# Mutating an antibody against a Henriciella thioesterase domain protein

The target is an acyl-CoA thioesterase domain-containing protein from Henriciella sp.

Target sequence: MTKDAGLTDSLPDLQIKAPGDAVAKLPEGADESVLSALIIRAMQAHADSLAEARQARTVSVSLDMTGKPFAGGEVSLRSKVDRQTRTIIFMGGELCVQGDVIQKATAIFRLTEAG

Starting antibody Fv, numbered sequentially along each chain: VH: QVQLQQSGAELVKPGASVKLSCTPSGFKPKNIVIQWVKQRPEQGLEWIGRIYIQYNDEKYDPKFQGKATITADTSSNTAYLQLSSLTSEDTAVYYCASMDDSGYDDGDLGYWGQGTTVTVSS VL: DIEMTQSPSSLGVSVGEKVTMSCKSSQNLRNEYDGEIGLAWYQQKPGQSPKLLIYWADTRASGVPDRFTGTGSGTDFTLTISSVKAEDLAVYYCQQAFSGVPTFGAGTKLELK

All structures and outcomes here are model predictions, not experimental results.

## Step 1: heavy D57E, S102K and D105K

With heavy D57E, S102K and D105K, predicted affinity for the target fell sharply. In CDR-H2, heavy E57 gained a hydrogen bond to target H46 but lost the aspartate's salt bridge to target K80. Both new CDR-H3 lysines sat near the positively charged target R86, making repulsion a plausible cause. The starting design remained the incumbent.

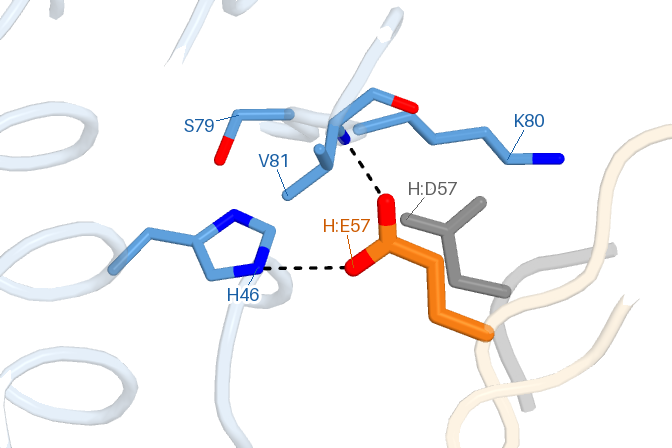
Heavy D57E beside target H46, S79, K80 and V81, with the old side chain gray, the new one orange and the target's residues blue. The close-ups each come from a single predicted structure, whose polar contacts are dashed; only those that persist from model to model count as bonds in the text.

## Step 2: heavy D105T and D106Q, light E36D

Introducing heavy D105T and D106Q with light E36D gave no real shift in predicted binding. Heavy T105 still rested on target T85, heavy Q106 added contacts with target Q84, and light D36 formed a salt bridge with target R86. Heavy K59, however, lost its hydrogen bond to the backbone of target D82. Gains and losses may have cancelled, and the incumbent stayed.

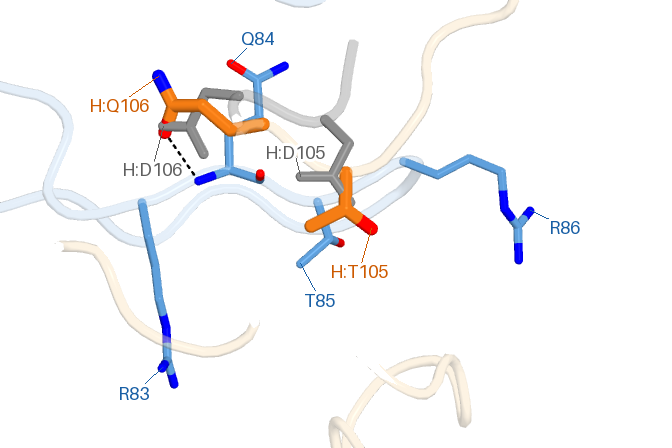
Heavy D106Q and D105T beside target R83, Q84, T85 and R86.

## Step 3: heavy K30Y, light S99N

What heavy K30Y and light S99N produced was much weaker predicted binding. Light 99 only grazed target R83 either way, while the CDR-H1 tyrosine reached target L50 and E52. Although other contacts formed, heavy N31 lost hydrogen bonds to those same two residues, and heavy R50 lost its bond to the backbone of target V81. The bulky ring may have displaced useful neighbors. Neither mutation was kept.

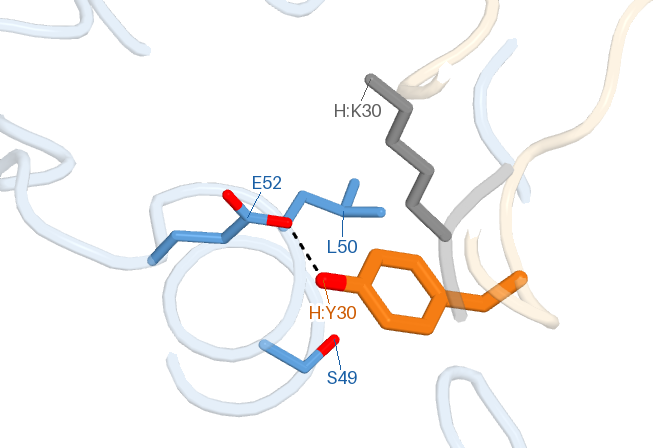
Heavy K30Y near target S49, L50 and E52, with the old binder laid onto the new pose.

## Step 4: heavy N31Y and Y104H

The heavy N31Y and Y104H variant's predicted affinity decreased. Heavy N31 had hydrogen-bonded to target E52 and the backbone of target L50, whereas tyrosine merely leaned against them. Heavy 104 made little contact before or after, so the missing amide seemed the likelier cause. The incumbent held.

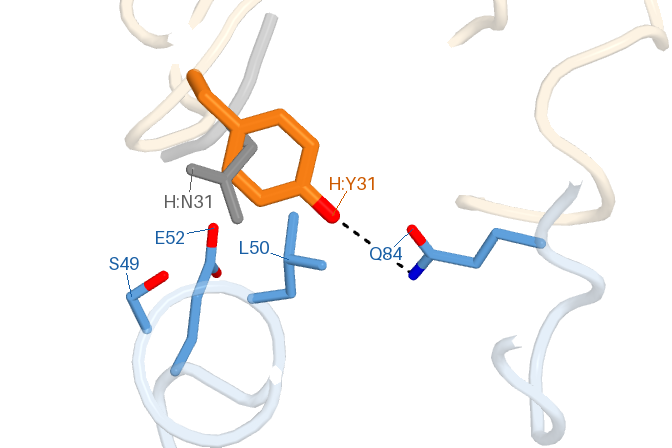
Heavy N31Y beside target S49, L50, E52 and Q84.

## Step 5: heavy N31L, light Y33P

With heavy N31L and light Y33P, predicted affinity dropped steeply, and the variant was discarded. Its pose was too uncertain to read contacts from. Leucine cannot make the side-chain hydrogen bonds of heavy N31. In CDR-L1, light Y33 had covered target V59, I88, F90 and I108 while its backbone bonded to target R110, an arrangement that rigid proline might distort. Either mutation could have been responsible.

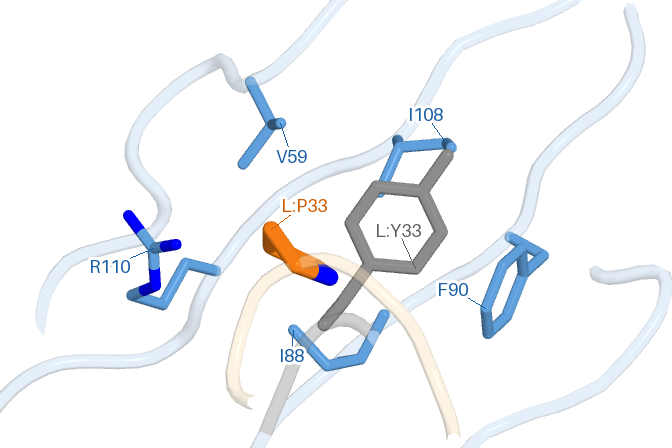
Light Y33P with target V59, I88, F90, I108 and R110.

## Step 6: heavy Q54R and S102R

Introducing heavy Q54R and S102R improved predicted binding, and this became the incumbent. Neither original residue had touched the target consistently, and neither did heavy R102. The long heavy R54, in CDR-H2, reached target S49 with a hydrogen bond. Heavy K30 and N31 also gained bonds, to target E52 and S49 respectively, suggesting a better fit around that helix end.

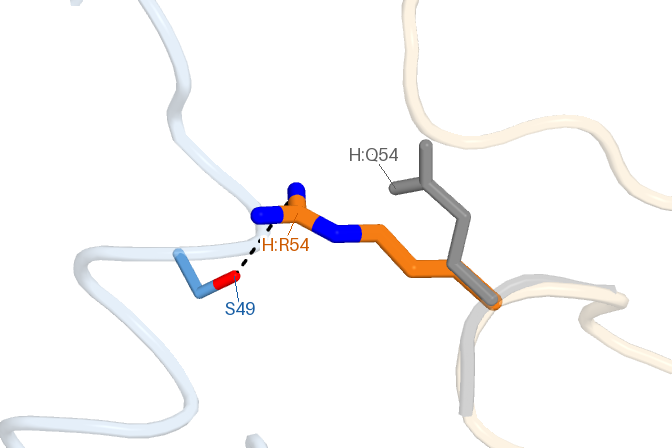
Heavy Q54R beside target S49.

## Step 7: heavy Y55S and D106P, light G100H

Heavy Y55S and D106P with light G100H left predicted binding essentially unaltered. Heavy Y55 had spanned target P19, H46, S49 and L50; serine kept only P19, which heavy R54 now touched too. Heavy P106 lay against target Q84 without the earlier hydrogen bonds, and light 100 stayed peripheral. The lost contacts were apparently dispensable or compensated. The incumbent was retained.

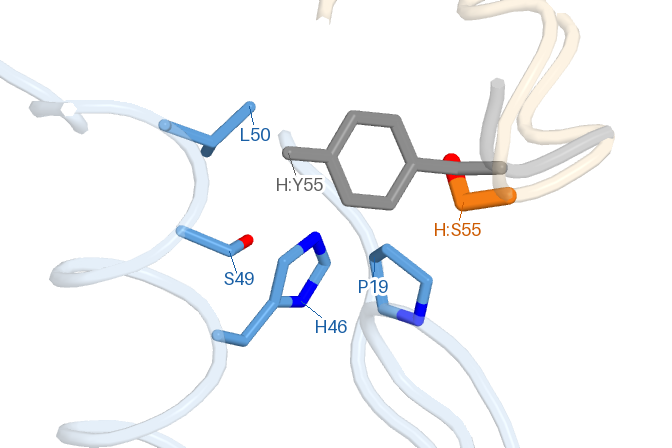
Heavy Y55S beside target P19, H46, S49 and L50.

## Step 8: heavy D105S, light N31E

The heavy D105S and light N31E variant's predicted affinity increased, making it the new incumbent. Heavy S105 kept target T85 but let go of target R86, whose backbone light E36 picked up. Light 31, previously barely in contact, now formed a salt bridge with target R83 and packed against target T85 and F90. An acid suits this arginine-rich stretch and probably helped, though it was not tested alone.

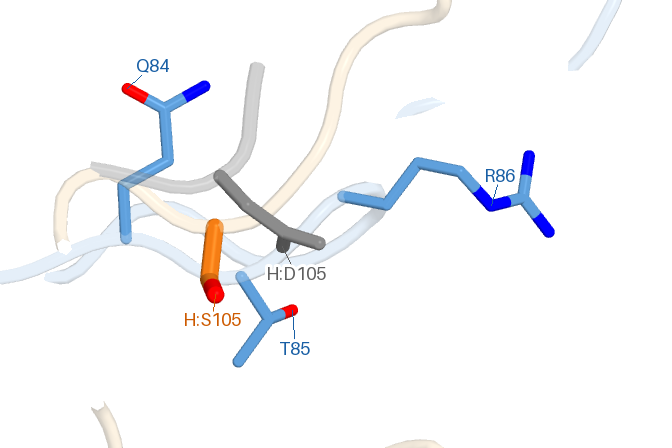
Heavy D105S beside target Q84, T85 and R86.

## Step 9: heavy Y55F and S105Y, light E36K

With heavy Y55F and S105Y plus light E36K, predicted affinity fell a long way. Heavy F55 lost the tyrosine's hydrogen bonds, but so had serine in step 7 without overall harm. Heavy Y105 touched target T85 and R86. Light K36 abandoned both, and light E31 and D34 also lost contacts with target T85. Reversing a charge beside an arginine seemed the strongest suspect. The incumbent stood.

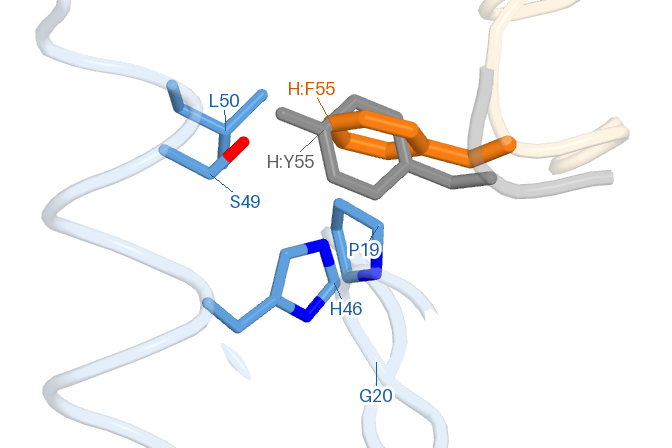
Heavy Y55F beside target P19, G20, H46, S49 and L50.

## Step 10: heavy D57L and G103P

Introducing heavy D57L and G103P brought a large decline in predicted binding, so both were dropped. No reliable pose emerged, leaving the cause uncertain. Heavy D57 had lain against target K80 and hydrogen-bonded to the backbone of target V81, a bond leucine's side chain cannot supply. Heavy G103 had hardly touched the target, but proline could have reshaped CDR-H3.

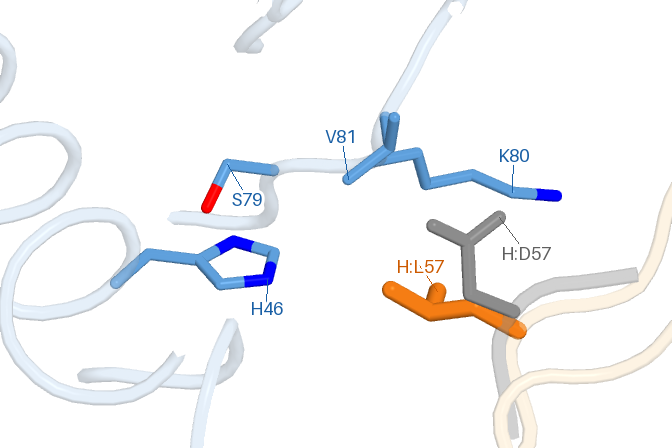
Heavy D57L near target H46, S79, K80 and V81, with the variant laid onto the earlier design's pose.

## Step 11: heavy P29S, Y55S and D106Y

What heavy P29S, Y55S and D106Y produced was tighter predicted binding, and all three joined the incumbent. Heavy S29 made a hydrogen bond to target E52, which proline had only brushed. Heavy S55 again shared target P19 with heavy R54, and heavy Y106 traded a backbone hydrogen bond with target Q84 for packing against it. Since Y55S had also appeared in the neutral step 7, the other two were likelier contributors.

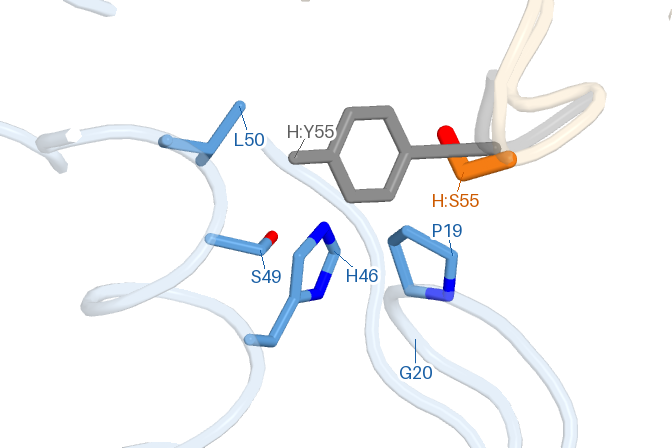
Heavy Y55S beside target P19, G20, H46, S49 and L50.

## Step 12: heavy S29D and R50Y

The heavy S29D and R50Y variant's predicted affinity decreased greatly. Heavy D29 put a negative charge beside target E52 in place of a hydrogen bond, and heavy N31 lost bonds to target S49 and E52. Heavy Y50 scarcely reached target V81, whose backbone the arginine had held. Both repulsion and lost bonding could have mattered. The incumbent remained.

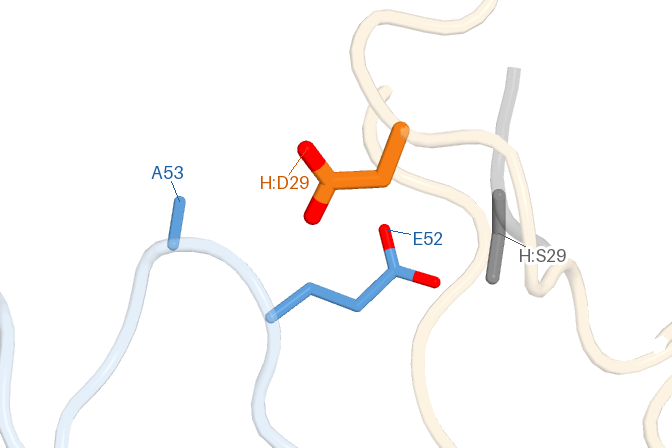
Heavy S29D beside target E52 and A53.

## Step 13: heavy S29A, light Y33N and D34E

With heavy S29A and light Y33N and D34E, predicted affinity fell. Heavy A29 made no hydrogen bond to target E52, and heavy N31 loosened there too. Small, polar light N33 barely met the hydrophobic patch and lost the bond to target R110. Light E34 swapped hydrogen bonds with target T85 and T87 for a salt bridge to target R110, apparently too little compensation. None was carried forward.

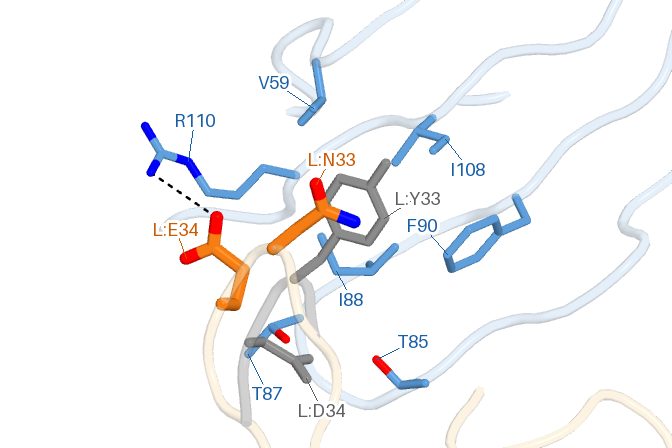
Light Y33N and D34E beside target V59, T85, T87, I88, F90, I108 and R110.

## Step 14: heavy E58D, light Y33V

Introducing heavy E58D and light Y33V left predicted binding about where it was, and the incumbent stayed. Heavy D58 exchanged a backbone hydrogen bond with target K80 for a salt bridge. Light V33 covered only target I88 but kept its backbone bond to target R110. Those two contacts may be enough, or the salt bridge may have offset the lost packing.

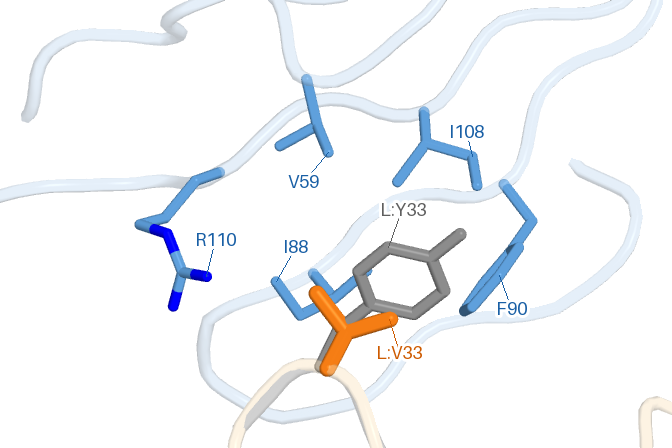
Light Y33V beside target V59, I88, F90, I108 and R110.

## The final design

The step 11 design was best overall, with a confidently modelled interface and far stronger predicted binding than the start. It carried heavy P29S, Q54R, Y55S, S102R, D105S and D106Y, plus light N31E.

Final sequence: VH: QVQLQQSGAELVKPGASVKLSCTPSGFKSKNIVIQWVKQRPEQGLEWIGRIYIRSNDEKYDPKFQGKATITADTSSNTAYLQLSSLTSEDTAVYYCASMDDRGYSYGDLGYWGQGTTVTVSS VL: DIEMTQSPSSLGVSVGEKVTMSCKSSQNLREEYDGEIGLAWYQQKPGQSPKLLIYWADTRASGVPDRFTGTGSGTDFTLTISSVKAEDLAVYYCQQAFSGVPTFGAGTKLELK

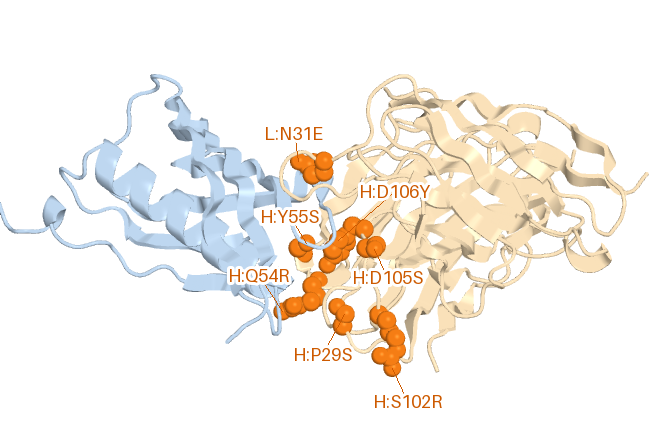
The whole final complex, with the target pale blue, the binder pale orange and side chains that differ from the start as orange spheres.

## What this target wants

Mutations always came in groups, so these preferences are inferences. Around target S49 to E52, the predictions favored small hydrogen-bonding side chains: serine at heavy 29 and asparagine at heavy 31. Nearby, arginine suited heavy 54, and heavy 55 did not need a ring.

Along target K80 to D82, they favored polar backbone contacts from heavy R50, D57 and K59, with heavy Y52 against target L50 and V81. Across target R83 to T87, they favored acids at light 31, 34 and 36, with heavy Y106 on target Q84 and light W56 on target R86. The hydrophobic patch around target I88 suited tyrosine or valine at light 33.

The predictions disfavored lysines close to target R86, an acid beside target E52, tyrosine at heavy 30, and replacing heavy N31, R50 or D57 with side chains unable to keep their hydrogen bonds. Prolines at light 33 and heavy 103 also appeared only in variants with much weaker predicted binding.